Engineer: What is the target, and where does the binder sit?

Analyst: The target is YceD, the large ribosomal RNA subunit accumulation protein, from Burkholderiales. The site combines an acidic stretch of loop and helix dotted with leucines, a few strand residues, a neighbouring helix and part of the C-terminal tail. All structures and binding outcomes here come from a prediction model, not from measurement.

Engineer: The target sequence is: MSNYTGLMMENTPAQSEPSSALRLNLRTLAQEQGVVEGRLALNELPRLESFLAGAPESSYVDWRLRGFMRNQAGGQPQPMVELQIQAELPMLCQRCLQPAMQKILDVALFRLVEDEPELTLEELEAEDEALCLQGLTDARALVEDQVLLALPLVPMHDACPQPIVAEGLWNEPAAMRERPSPFAVLAKLKKPG

The starting design, a helical minibinder of 63 residues, is: SSEERMEDFASRGADAESIRLGIRAFKRFLRAMLDELSEAERERGEELLIQLYRLAAEYEAAQ

A model of the two together, with the target as the first chain:
């Protein structure tokens, strides 16, 4: 009865994907007008962790992806995805240098495209953004990117609990008095603190 | 200085993905500041954005 060995051996694909729920076909989501939502804990967001202060270990990000088709003149409907995020994150207050809870609420609107569009004035001014699809999309990465984009450039308390300014030694950071430079925004996306 | 930050950004593992995230960040900045920027400032910001798109394309081509 040796033929059992051959037939029972491993026609099965590798069982390597523990959570396929976060790898999404966004084109299908748009075509079916579906909604997917969830919560990502800080330990699933390693790039975000480096921007947080105090005791951030219980931090999380709530997210919601909504697909739809947008009608457009002269063509096929445009597949779209809307990403909403919501979080409360401790960041270092730039006025008093103590942790301050920052409320994050952001929405991004994506046009799902096969190829990166050419840079034009119209594309620069568009309210939506092109998202170039290459198979399944990692929703965790998309959400983390969106949180990083939504972080305040100069986190601060509304009213600092322990103001340093009582001694007259603290000066308002230049970033608060001037418009942030583009590179300051980019720098917050790269570096763990 | 701005030049030191440019070099630091480029050398610290900037890749096409990181540059494209930066492009998104800069577009959001320009849109958020639209009512506060002069026409000249907006045009200079758009020129910088085009330069960032070119940089991303160069990194992608070098891969």

Each variant is compared with the working design, the best so far, and replacements are always in the binder. R31, in helix 2, hydrogen-bonds to the backbone of target A126 and rests against E127. What does R31V do?

Analyst: Predicted binding is weaker, and the variant cannot be placed reliably on the target. Valine probably lacks both the reach and the hydrogen-bond donors to hold that loop.

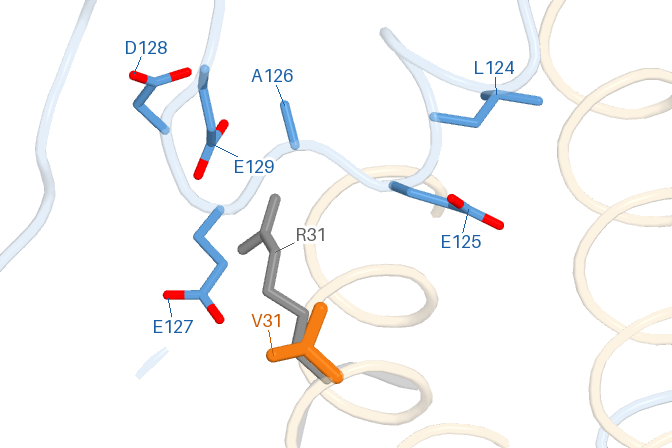
R31V beside target L124 through E129, with the old side chain gray, the new one orange and target residues blue. Here and below, any dashes link polar atoms that lie close in one sampled model; the text follows the consensus of the predictions, so the two can differ.

Engineer: In helix 1, F9 lies against target L186 and K190. How does F9D fare?

Analyst: Predicted affinity is about the same. The binder shifts, D9 finds no lasting partner, and binder F26 leaves target P182. These tail contacts appear dispensable, but with no gain, F9 stays.

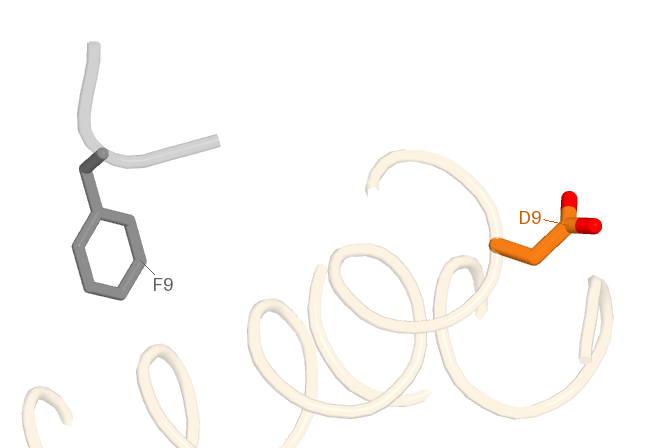
F9D, with the old binder laid onto the new pose and no target residue near enough to draw.

Engineer: E46, in helix 3, touches target L124 and sits close to the like charge of E125. What about E46L?

Analyst: The modelled interaction gets stronger, and E46L enters the working design. L46 settles against target L119 and T120. Binder M6, L30 and L34 gain contacts with target V185, L124 and E125 respectively, though binder L49 leaves L124. The likely benefit is twofold: less charge repulsion and a better match to nonpolar surface.

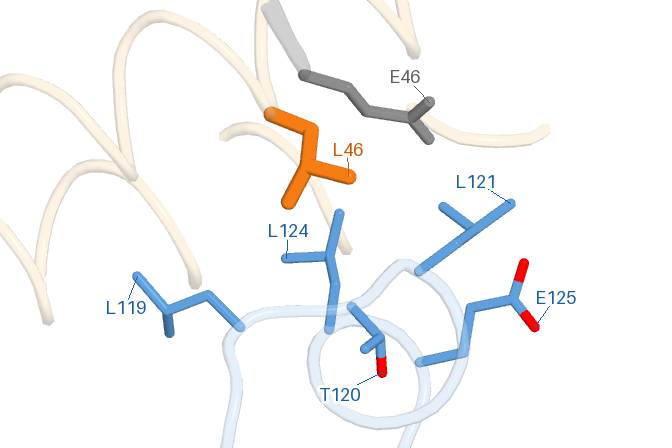
E46L with target L119, T120, L121, L124 and E125.

Engineer: R24, in helix 2, lies across target F110 and L149, forms a salt bridge with E129 and hydrogen-bonds to Q146. What happens with R24A?

Analyst: Predicted affinity is lower. Alanine retains only the L149 contact. Binder K27 takes over the bridge to target E129, while binder R20 loses its bridge to target E116. That rearrangement apparently cannot replace a side chain that supplies both packing and polar bonds.

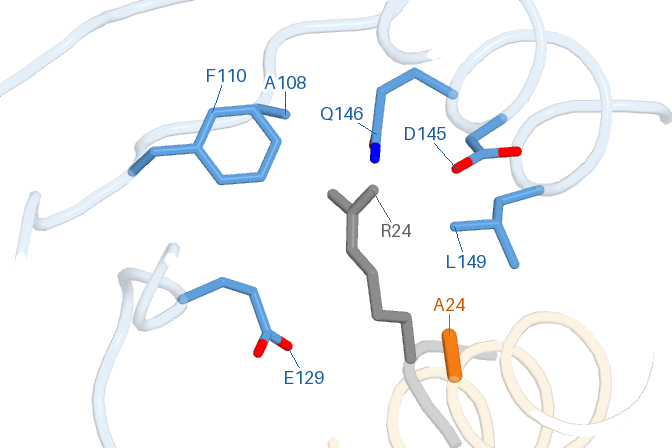
R24A with target F110, E129, Q146 and L149.

Engineer: On the same helix, L21 nestles against target D145, L148 and L149. And L21A?

Analyst: Predicted binding is far weaker, and no dependable bound arrangement emerges. Leucine probably serves as a hydrophobic anchor on the target helix, covering leucines that alanine's methyl group would leave exposed.

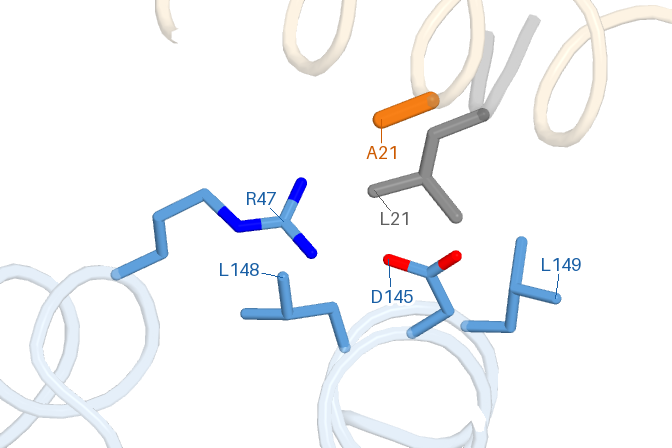
The L21A variant laid onto the earlier pose, near target R47, D145, L148 and L149.

Engineer: G45, in helix 3, only grazes target F183. What comes of G45F?

Analyst: The modelled interaction gets weaker. F45 makes no consistent target contact, and the binder moves. Its I50 reaches target L121, among other new contacts, but its M6 leaves target V185 and L186, and its L30 leaves L124. The added bulk may disturb the fit without contributing anything itself.

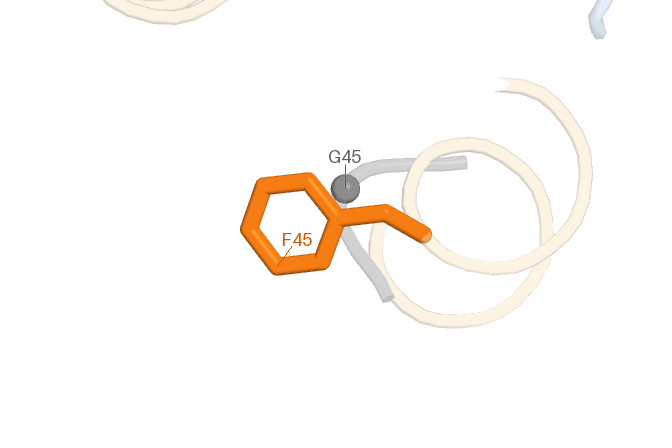
G45F, with the old binder overlaid on the new pose and no target residue within drawing range.

Engineer: R28, in helix 2, forms a salt bridge with target D106 and leans on L149. Does R28K change things?

Analyst: Predicted affinity is essentially unchanged, so R28 stays. In a shifted pose, lysine just brushes D106 and L149, and binder M6 and L48 lose target L186. Keeping a positive charge nearby may be enough, even without a close bridge.

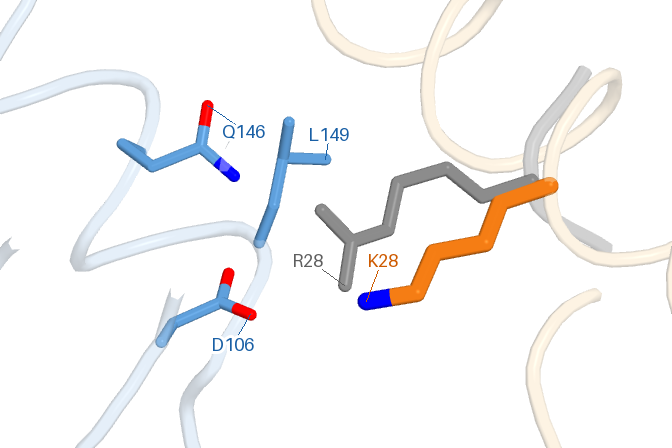
R28K with target D106, Q146 and L149.

Engineer: Its neighbour K27 rests against target L124. What does K27R do?

Analyst: Predicted binding is stronger, and the working design becomes E46L+K27R. R27 keeps the L124 contact and hydrogen-bonds to the backbone of target E123, L124, A126 and D128. Binder R31 also reaches L124. Arginine's broad guanidinium group can address several carbonyls at once, which probably suits this turn of the target chain better than lysine's amine.

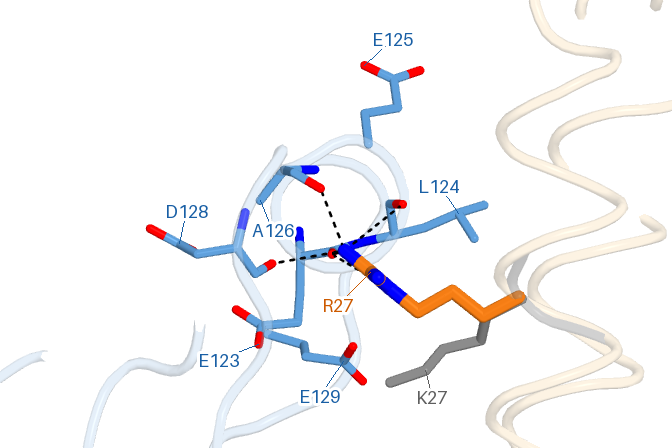
K27R with target E123, L124, A126 and D128.

Engineer: L30, also in helix 2, contacts target L124 too. How about L30R?

Analyst: The modelled interaction holds about level, and L30 is retained. R30 only skims target E125 as the binder shifts. Binder R27 and R31 stop packing against target L124, while binder L49 starts. Gains and losses may cancel.

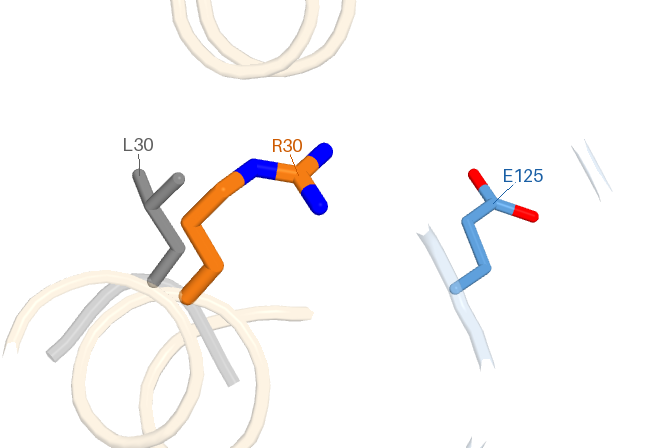
L30R near target E125, with the old binder laid onto the new pose.

Engineer: Back to R28, with its bridge to target D106 and its contact with L149. What about R28Q?

Analyst: Here predicted affinity is lower. Glutamine makes only glancing contact with target Q146 and L149, the bridge is gone, and binder R27 loses its packing against target L124. Since lysine is tolerated, positive charge looks like the important property.

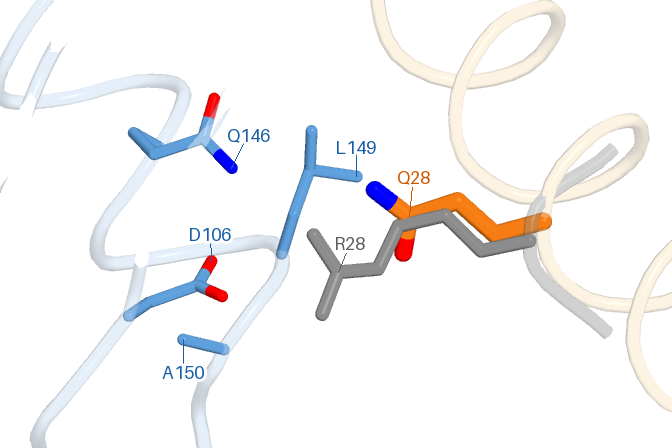
R28Q with target D106, Q146, L149 and A150.

Engineer: R24 still spans target F110, L149, E129 and Q146. How does R24Y turn out?

Analyst: The modelled interaction gets much weaker, with no trustworthy placement from which to read contacts. Tyrosine cannot form the salt bridge, and its rigid ring may fit poorly where a flexible arginine lies.

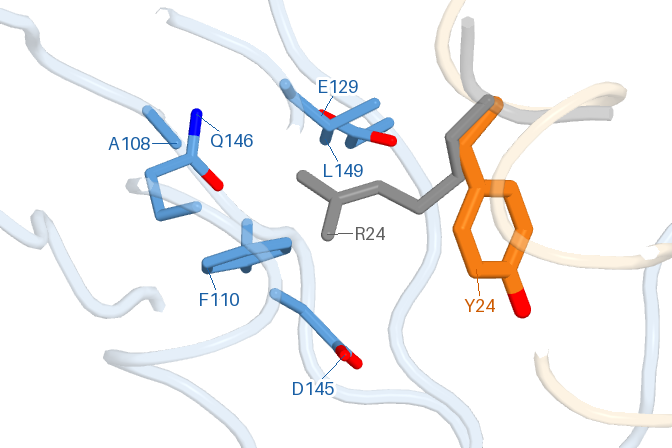
The R24Y variant laid onto the earlier pose, near target F110, E129, Q146 and L149.

Engineer: Y53, in helix 3, lies against target E116 and L119. What follows from Y53R?

Analyst: Predicted affinity is higher, making the working design E46L+K27R+Y53R. R53 preserves both contacts and adds a salt bridge to E116 and a hydrogen bond to the backbone of target P117. Binder R31 also gains target E125. Arginine's long stem seems to stand in for the ring while its charged tip complements the acidic loop.

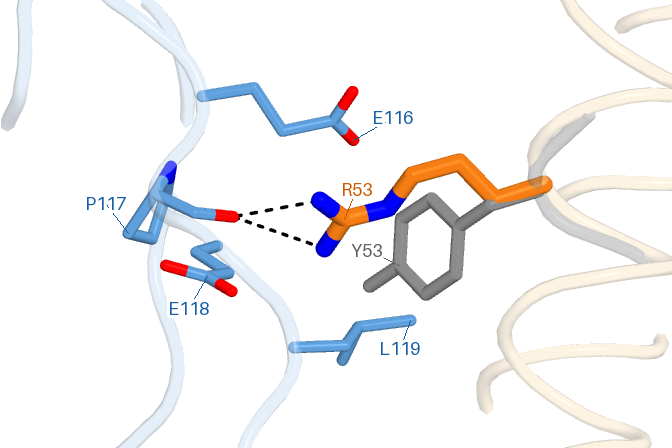
Y53R near target E116, P117, E118 and L119, with the old binder laid onto the new pose.

Engineer: R5, in helix 1, has no persistent target contact in the working design. And R5K?

Analyst: There is little difference in predicted binding, so R5 stays. The pose moves, and K5 hydrogen-bonds to the backbone of target L151 and touches L153. Meanwhile binder R31 and E43 lose packing against target E125 and L121 respectively, possibly offsetting the gain.

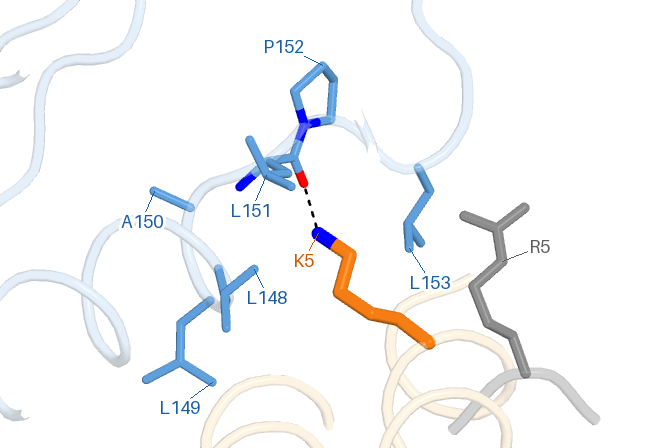
R5K with target L148 through L153.

Engineer: L48, in helix 3, touches target V185. What does L48Y give?

Analyst: Much the same predicted affinity, and it is not carried forward. Tyrosine instead meets target L186, L189 and P192. The contacts do not explain why that wider reach brings no benefit.

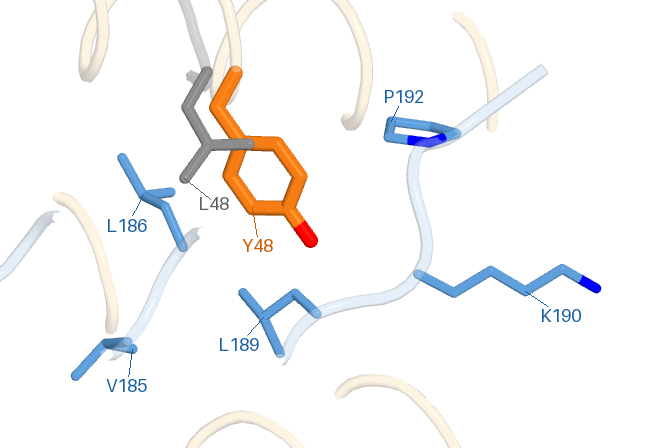
L48Y with target V185, L186, L189, K190 and P192.

Engineer: What about R24Q, replacing the arginine that bonds to target E129 and Q146 and covers F110 and L149?

Analyst: Predicted binding is weaker. Q24 hydrogen-bonds to E129 and touches L149, but misses F110 and Q146. Binder R27 and R28 both form bridges to E129, with R28 abandoning target D106. Taken with alanine and tyrosine, this suggests the position needs arginine's combination of length, flexibility and charge.

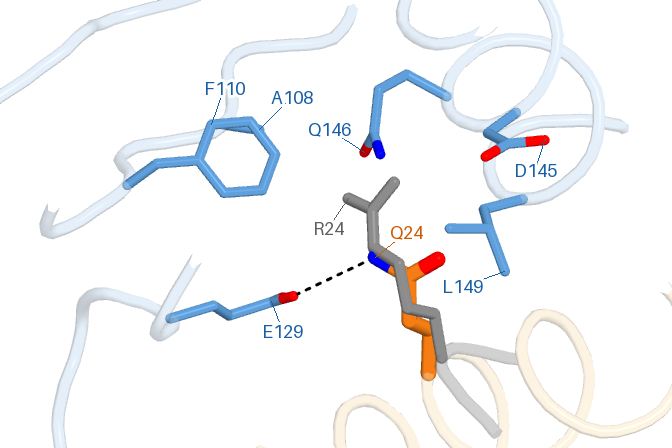
R24Q with target F110, E129, Q146 and L149.

Engineer: Y59, late in helix 3, rests on target P192. How does Y59K compare?

Analyst: The modelled interaction is about as strong, and Y59 remains. Lysine has no stable partner. As the binder shifts, its F29 meets target S181 and its E43 leaves target L121. The proline contact probably contributes little.

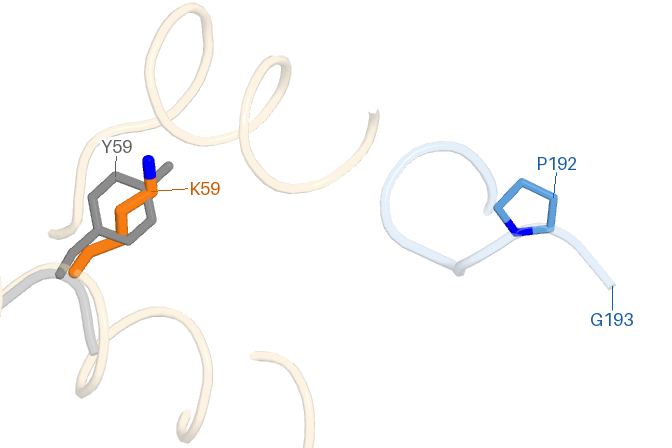
Y59K with target P192 and G193.

Engineer: Which design comes out best overall?

Analyst: E46L+K27R+Y53R, with far stronger predicted binding than the start and a confidently modelled interface. Its sequence is: SSEERMEDFASRGADAESIRLGIRAFRRFLRAMLDELSEAERERGLELLIQLRRLAAEYEAAQ

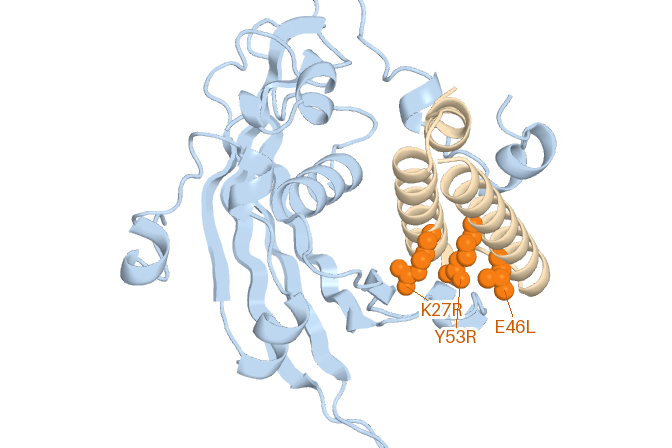
The whole final complex, with the target pale blue, the binder pale orange and side chains that differ from the start as orange spheres.

Engineer: So what does this target want from a binder?

Analyst: The predictions favor a hydrophobic anchor accompanied by long, positive side chains, mainly on helix 2. Binder L21 covers target L148 and L149, and binder R24 links target F110, E129 and Q146. Position 28 needs a positive charge near target D106, from arginine or lysine. Arginines at 27 and 31 hold the backbone of the acidic stretch. On helix 3, the predictions favor leucine at 46 against target L119 and T120, and arginine at 53 beside target E116.

They argue against shrinking 21 or 31, replacing the arginine at 24, neutralizing 28, putting a bulky ring at 45, or leaving an acid at 46 near target E125. Binder positions 5, 9, 30, 48 and 59 each tolerate the one replacement tried, and contacts with the target's tail appear to matter less than those with its acidic stretch and the helix bearing L149.